# A nanobody against a cyanobacterial 1,4-dihydroxy-2-naphthoyl-CoA hydrolase

The starting design was a nanobody that sat against a helix near the C-terminus of 1,4-dihydroxy-2-naphthoyl-CoA hydrolase from Cyanophyceae, reaching across to a neighbouring strand and loop.

Target sequence: MNTYNRRIYLSDTDAAGVVYFASLLSICHEAYETSLQAAAIDFKTLVSPGNLALPIVHAEIDFFRPLFCGDDIIIKLSCVELKDTEFIIIYQVSVSLSPEICVAKAQTKHVCINLNTRQRNPLSDSLVKWLCTIESSKEN

Starting nanobody: QVQLVESGGGLVQPGGRLRLSCAASGFTDGIRLMQWYRQSPGTERELVAAIYVLIGSTDYGDSVKGRFTISRDNAKTTVYLEMNSLKPEDTATYYCSAKTGRGEYWGRGTQVTVSS

The two are predicted to dock like this:
Amino acid sequence: MNTYNRRIYLSDTDAAGVVYFASLLSICHEAYETSLQAAAIDFKTLVSPGNLALPIVHAEIDFFRPLFCGDDIIIKLSCVELKDTEFIIIYQVSVSLSPEICVAKAQTKHVCINLNTRQRNPLSDSLVKWLCTIESSKEN
Amino acid sequence: QVQLVESGGGLVQPGGRLRLSCAASGFTDGIRLMQWYRQSPGTERELVAAIYVLIGSTDYGDSVKGRFTISRDNAKTTVYLEMNSLKPEDTATYYCSAKTGRGEYWGRGTQVTVSS
């Protein structure tokens, strides 16, 4: 199951205690990194001496309900697109007390490039296997 | 209409061989992962073999490693399970599954019985 549990802290919010848009997108990225780590894919290996990078080239987020300091949230990941050199992750955010209600939805598009040539590079086997397995945590 | 159809099951003696097929049709999303599972009465489904379509890599359950081989045809519409050195404990219903970006799909299963 590819879920990430997280509390909304005061530092994630504006003066009214409502989550900042940029903070929630950053928290979705935490979920992404945590899922990679759980699959034994070291993020340092992905972004350093292999001469490869996985830049995000597009990000979007929609808010359906406000989130407040002290809320416990669940973020569920899925891979909506998987190609030779790129993939798209969807993040569905809900409150732990009502996990059936989606309060926000984010999407990030990732591309694999060679740092020396700046050209597209195939995704590694381990990354592809991970992207296939995050689908297995969704029973639909 | 998405469909997975298994075939090739049957009765075989211990030490025998069998080849299962899974024909996939109606998929509009690309298939990412095809798997064989098996289940005996009163047990949970057990992963037997997997093939990752994009990279061609395979994985096997510990109980079948070295005896079973998963593969795909050149037309990429059928997945096979070659079963060698069959044992009575391999007796089960064998199910094909396919994972896409939208979900996981299952065939109806084919029976394999290993008995004298």

Numbering runs sequentially along each chain, not by an antibody scheme. All structures were computed, and effects on binding were judged by a model's score for the interface rather than measured.

In CDR1, Arg32 hydrogen-bonded to the backbone of target Cys79 and Val80, packed on Cys79 and Leu82, and formed a salt bridge with Glu135. In CDR2, Tyr52, Leu54 and Ile55 covered the target helix and adjacent loop, while Ser57 and Asp59 engaged target Lys129. In CDR3, Glu104 lay near the like-charged target Glu139.

Each round altered the nanobody and was compared with the reference, the best design so far.

## The target helix and its flanking strand

Round 1, Asp29Ser + Arg32Asn + Gly101Ser, came out far behind in the prediction. Asn32 still reached target Glu135, but a hydrogen bond replaced the salt bridge and the strand contacts vanished. Ser29 and Ser101 added no firm contact in exchange.

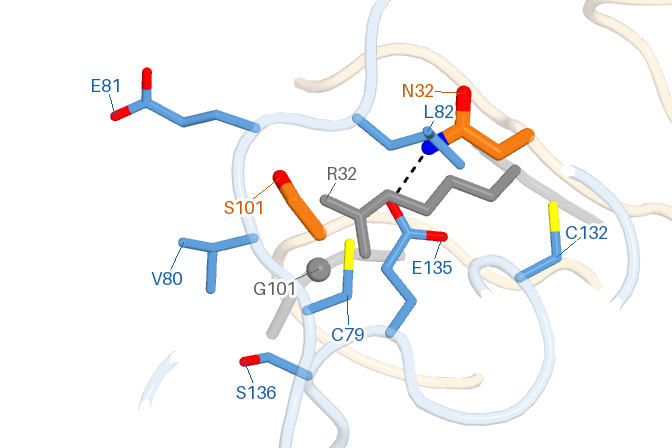
Arg32Asn and Gly101Ser near target Cys79, Val80 and Glu135, with old side chains gray, new ones orange and target residues blue. Throughout, dashed lines are the polar contacts of just the one model drawn; the text counts only contacts that most of the models share.

Leu33Ser + Tyr52Phe + Ile55Val + Thr100Asn, in round 2, was far inferior by the score and could not be placed reliably. Tyr52 had packed on target Lys129 and Cys132, and Ile55 on Asp125, Val128 and Lys129. Trimming both may have loosened the fit to the helix.

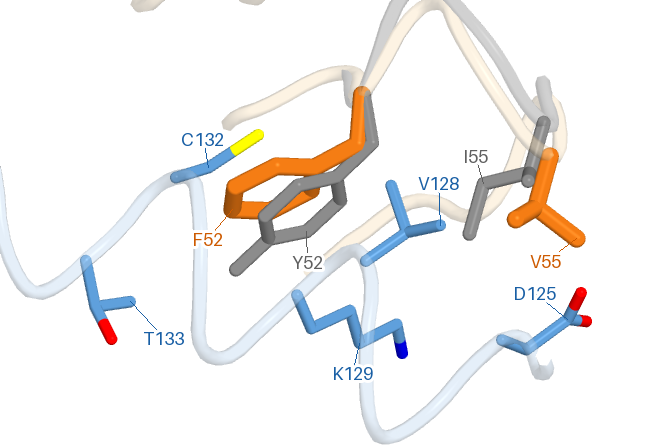
Ile55Val and Tyr52Phe, overlaid on the earlier pose, by target Val128, Lys129 and Cys132.

With Leu54Ile + Ser57Asp + Gly101Arg in round 3, predicted affinity fell. Leu54 had spanned target Leu82, Asp84 and Val128, whereas isoleucine, which branches closer to the backbone, reached only Leu82. Asp57 gained a salt bridge to target Lys129 but sat near Asp125, where repulsion may have offset it.

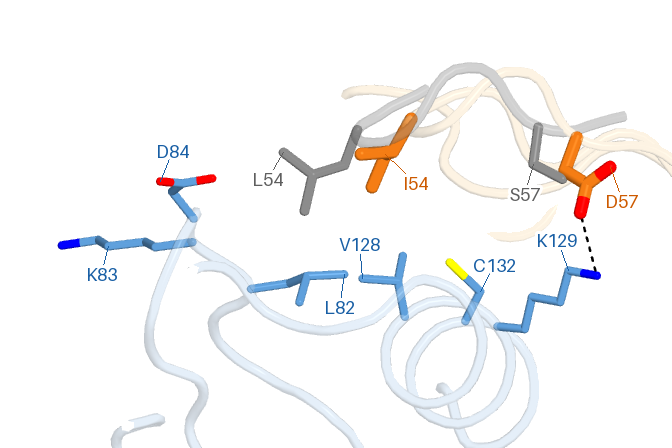
Leu54Ile and Ser57Asp by target Leu82, Val128 and Lys129.

Round 4, Arg32Lys + Tyr52Phe + Arg102Gln, also came out behind in the prediction. Phe52 preserved the ring's packing, and Gln102 made no lasting contact. Lys32 bonded to the backbone of target Cys79 and Leu131 but lost the Val80 bond and Glu135 salt bridge, so conserving charge did not conserve arginine's geometry.

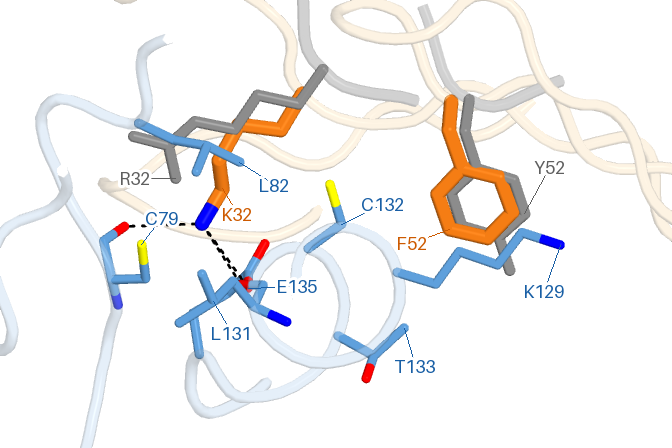
Arg32Lys and Tyr52Phe by target Cys79, Leu131, Cys132 and Glu135.

In round 5, Arg32Lys + Leu33Phe + Ile55Leu + Thr100Lys lowered predicted affinity sharply, leaving no dependable pose. The nanobody's Leu33 and Thr100 had only grazed target Cys132 and Glu135, and larger side chains may have crowded that edge.

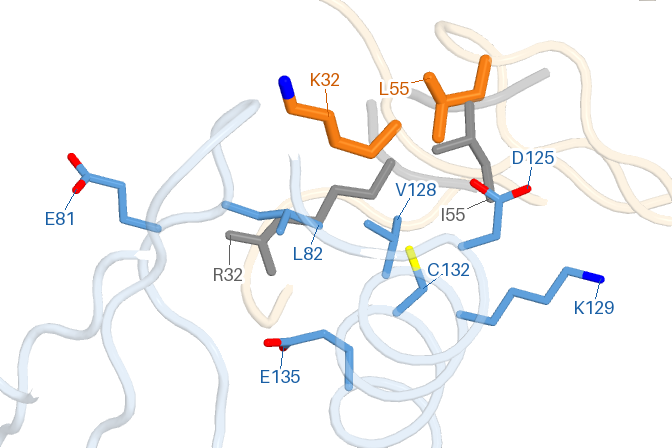
Arg32Lys and Ile55Leu, overlaid on the earlier pose, near target Leu82, Val128 and Glu135.

Ile55Val + Ser57Pro + Asp59Glu, round 6, was much inferior by the score, and its placement was uncertain. All three original residues had touched target Lys129. Proline cannot supply serine's hydrogen bond and glutamate lengthens the salt-bridging arm, so the grip on that lysine may have suffered.

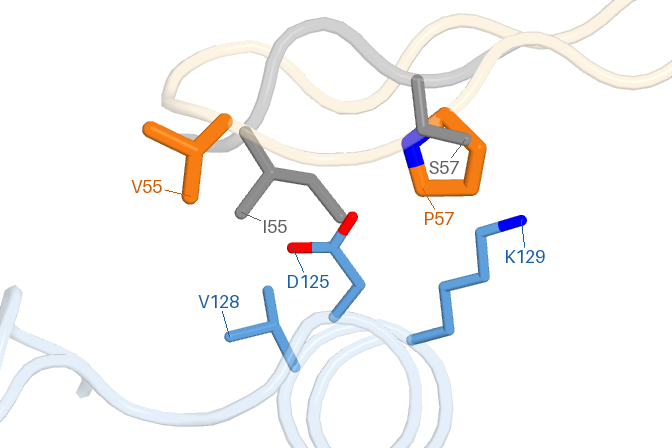
Ile55Val and Ser57Pro, overlaid on the earlier pose, by target Asp125, Val128 and Lys129.

## Position 32 and the surrounding loops

Round 7, Gly30Ser + Arg32Gln + Arg102Glu + Gly103Ala, finished about level in the prediction and was not kept. Of arginine's contacts, Gln32 retained only the bond to the target's Cys79 backbone, while Glu102 newly packed on target Val80. The Glu135 salt bridge was apparently dispensable in this setting.

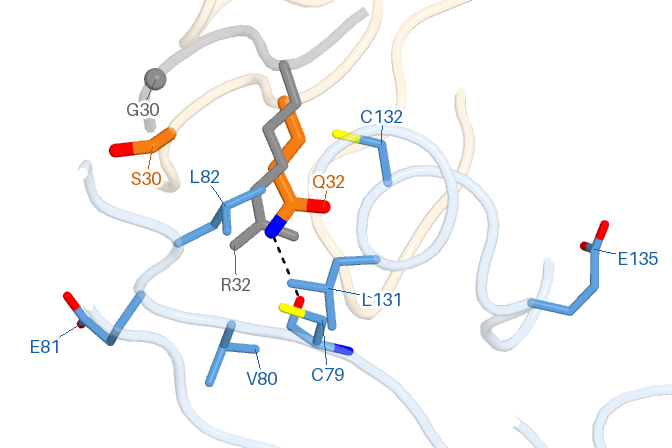
Arg32Gln and Gly30Ser with target Cys79, Val80 and Glu135.

Predicted affinity fell steeply in round 8, with Arg32Asn + Leu54Trp + Thr100Lys. No trustworthy complex emerged, but tryptophan may have been too bulky for leucine's place between target Leu82 and Val128.

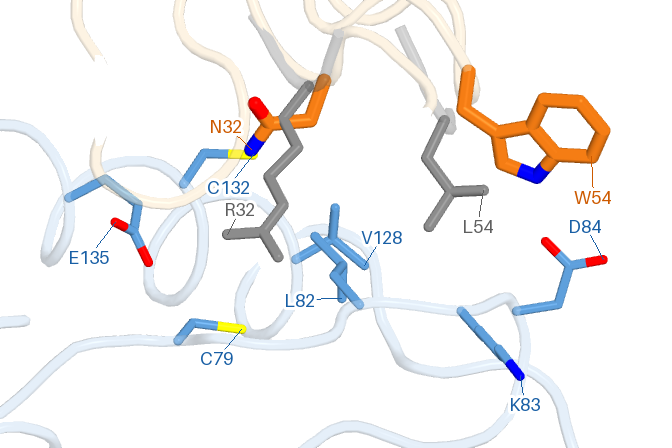
Arg32Asn and Leu54Trp, overlaid on the earlier pose, near target Leu82, Asp84 and Val128.

Round 9 combined Arg32Tyr + Tyr52Asn + Thr100Arg + Gly101Asn and came out well behind in the prediction, without a settled pose. Asn52 lacked the ring that had covered target Lys129 and Cys132, one possible cause among several.

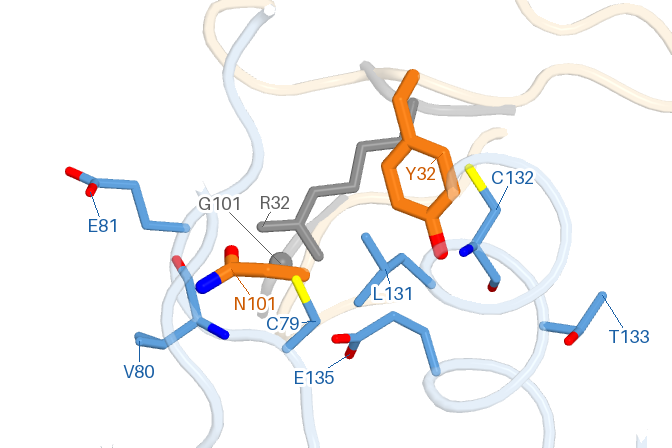
Arg32Tyr and Gly101Asn, overlaid on the earlier pose, by target Cys79, Val80 and Glu135.

Arg32Gln + Tyr52Lys + Thr100Ala, in round 10, proved far inferior by the score and did not dock convincingly. Gln32 had been tolerated in round 7, which cast suspicion on the other two substitutions. Lys52 would have put a positive charge beside target Lys129.

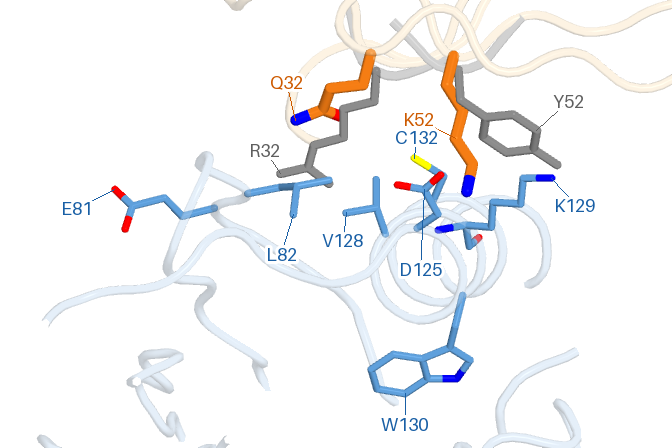
Arg32Gln and Tyr52Lys, overlaid on the earlier pose, near target Leu82, Lys129 and Cys132.

For round 11, Arg32Val + Ile55Tyr + Thr100His brought a large fall in predicted affinity and no credible placement. Valine could not reproduce arginine's side-chain hydrogen bonds, and tyrosine may have overfilled isoleucine's site on the target helix.

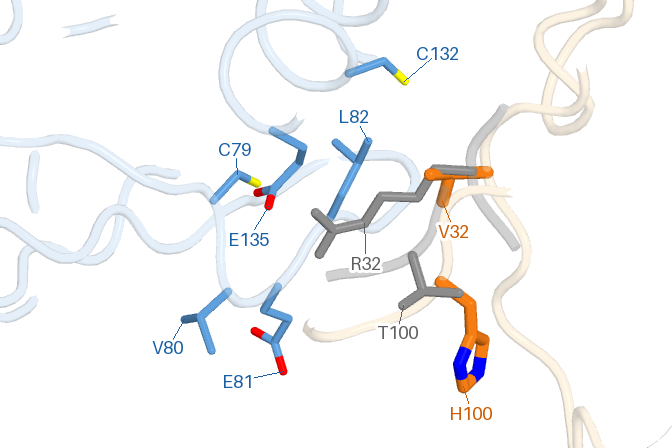
Arg32Val and Thr100His, overlaid on the earlier pose, by target Cys79, Val80 and Glu135.

Round 12, Arg32Ala + Asp59Val + Gly101Asn + Arg102Gln, trailed far behind in the prediction, its pose unresolved. It removed the partners of both target Glu135 and Lys129, and losing the two salt bridges together was plausibly too much.

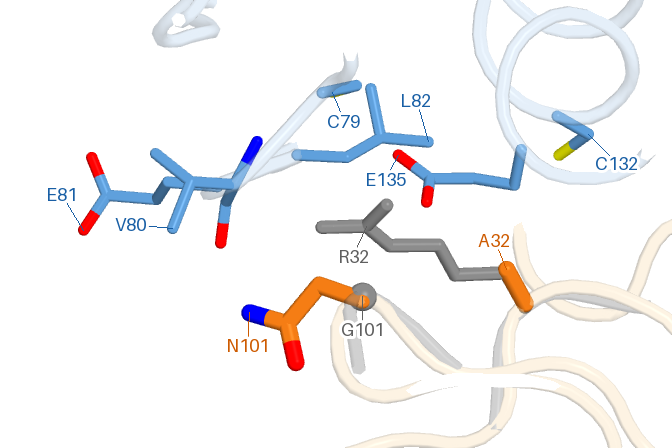
Arg32Ala and Gly101Asn, overlaid on the earlier pose, near target Cys79, Leu82 and Glu135.

Leu33Phe + Tyr52Arg + Gly103Pro, round 13, was markedly inferior by the score and gave no firm pose. Arg52 again set a positive charge near target Lys129, while proline may have restricted the CDR3 backbone.

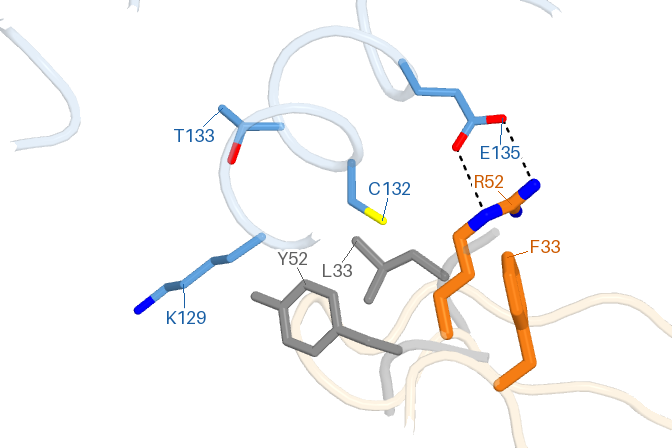
Tyr52Arg and Leu33Phe by target Lys129, Cys132 and Thr133.

## CDR3 and the end of the target helix

In round 14, Lys99Ser + Thr100Tyr + Gly101Asn sent predicted affinity far down, and the nanobody's position became uncertain. The original residues had only brushed target Cys132, Glu135 and Cys79, so lost contacts did not explain the result. A change in loop shape was possible.

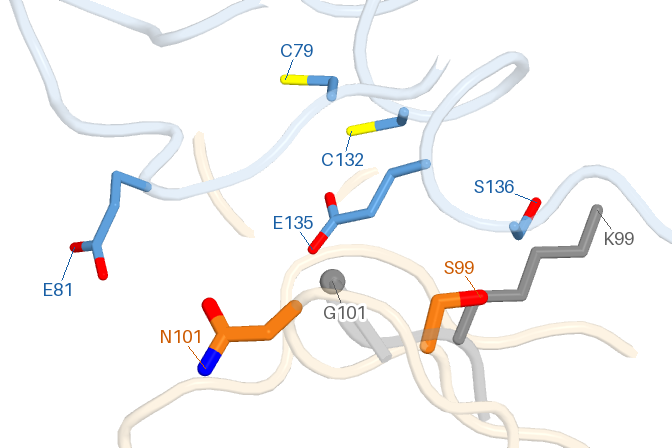
Gly101Asn and Lys99Ser near target Cys79, Cys132 and Glu135.

Round 15, Asp29Ser + Arg32Asn + Glu104Val, came out ahead in the prediction and became the reference. Where Glu104 had faced the like charge of target Glu139, Val104 packed on Ser137 and made backbone-to-backbone hydrogen bonds with Lys138 and Asn140. The nanobody's Lys99 gained bonds to the backbone of target Cys132 and Glu135, and the Arg102 backbone bonded to target Asn140. Asn32 gave up the strand contacts but held target Leu82 and Glu135.

Round 1 had shared the two CDR1 substitutions, with Gly101Ser in place of Glu104Val. The contrast suggested that removing the acid let CDR3 settle along the target's tail, although Glu104Val was never tried alone.

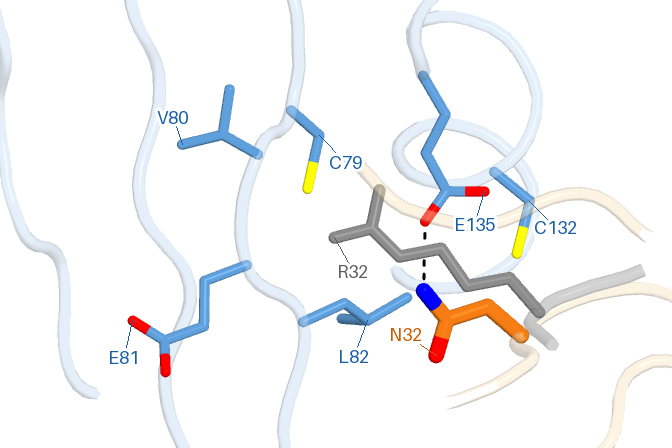
Arg32Asn by target Cys79, Leu82 and Glu135.

Built on that reference, Gly30Ser + Ser57Thr + Gly101Ser + Arg102Glu raised predicted affinity in round 16 and was carried forward. Thr57 moved its hydrogen bond from target Lys129 to Asp125 and packed on the lysine, suiting a site between opposite charges. Where glycine had made only glancing contact, Ser101 packed on target Val80 and bonded through its backbone to Glu135. Glu102 kept the backbone bond to target Asn140 despite the charge reversal, and framework Trp106 gained a bond to target Glu139. Ser30 made no lasting contact.

No single substitution could take the credit. Ser101 had also appeared in round 1, so any benefit probably depended on CDR3's new seating.

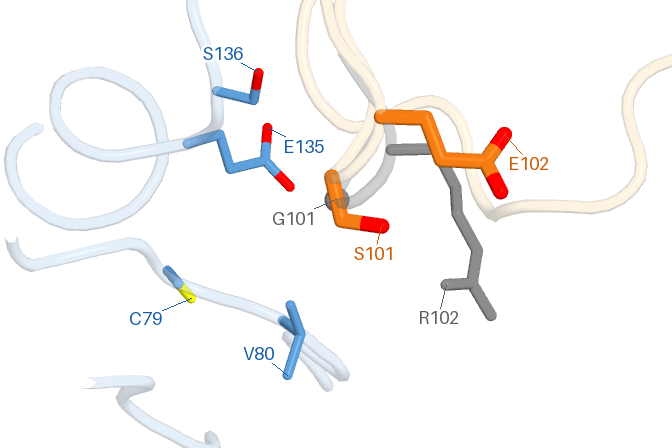
Gly101Ser and Arg102Glu near target Val80, Glu135 and Ser136.

Round 17, Tyr52Pro + Lys99Gln + Gly103Asn + Tyr105Met, was far inferior to that reference by the score and yielded no reliable pose. It removed the Tyr52 ring from the helix, the Lys99 side chain that bonded to target Cys132, Thr133 and Glu135, and the Tyr105 ring on target Asn140. Any of these losses could have contributed.

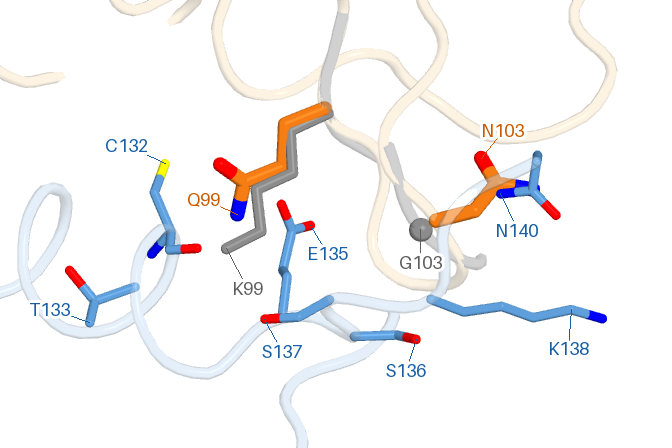
Lys99Gln and Gly103Asn, overlaid on the earlier pose, by target Cys132, Glu135 and Asn140.

## The whole interface

The best design came from round 16 and carried Asp29Ser + Gly30Ser + Arg32Asn + Ser57Thr + Gly101Ser + Arg102Glu + Glu104Val. It was far ahead of the start in the prediction, though its modelled interface was only moderately confident.

Final nanobody: QVQLVESGGGLVQPGGRLRLSCAASGFTSSINLMQWYRQSPGTERELVAAIYVLIGTTDYGDSVKGRFTISRDNAKTTVYLEMNSLKPEDTATYYCSAKTSEGVYWGRGTQVTVSS

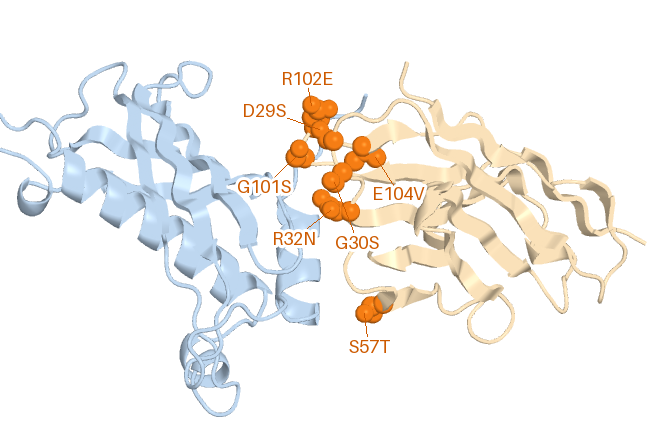
The final complex, with the target pale blue, the nanobody pale orange and side chains that differ from the start as orange spheres.

On the target helix and adjacent loop, the predictions favored an aromatic ring at nanobody position 52 and medium-sized aliphatic side chains, Leu54 and Ile55. Target Lys129 was best served by Asp59, with a small neutral hydroxyl residue at 57 beside target Asp125. Position 32 could do without a positive charge, with asparagine bonding to target Glu135.

In CDR3, the predictions favored Lys99 against the end of the helix, a small residue at 101 and uncharged Val104, with backbone hydrogen bonds to the target's tail and Tyr105 and Trp106 alongside. They disfavored an acid near target Glu139, a positive charge at 52 and added bulk at 54 or 55. Every variant that altered Leu33 or Thr100 lost its pose, so both seemed best left alone, although neither was ever changed in isolation.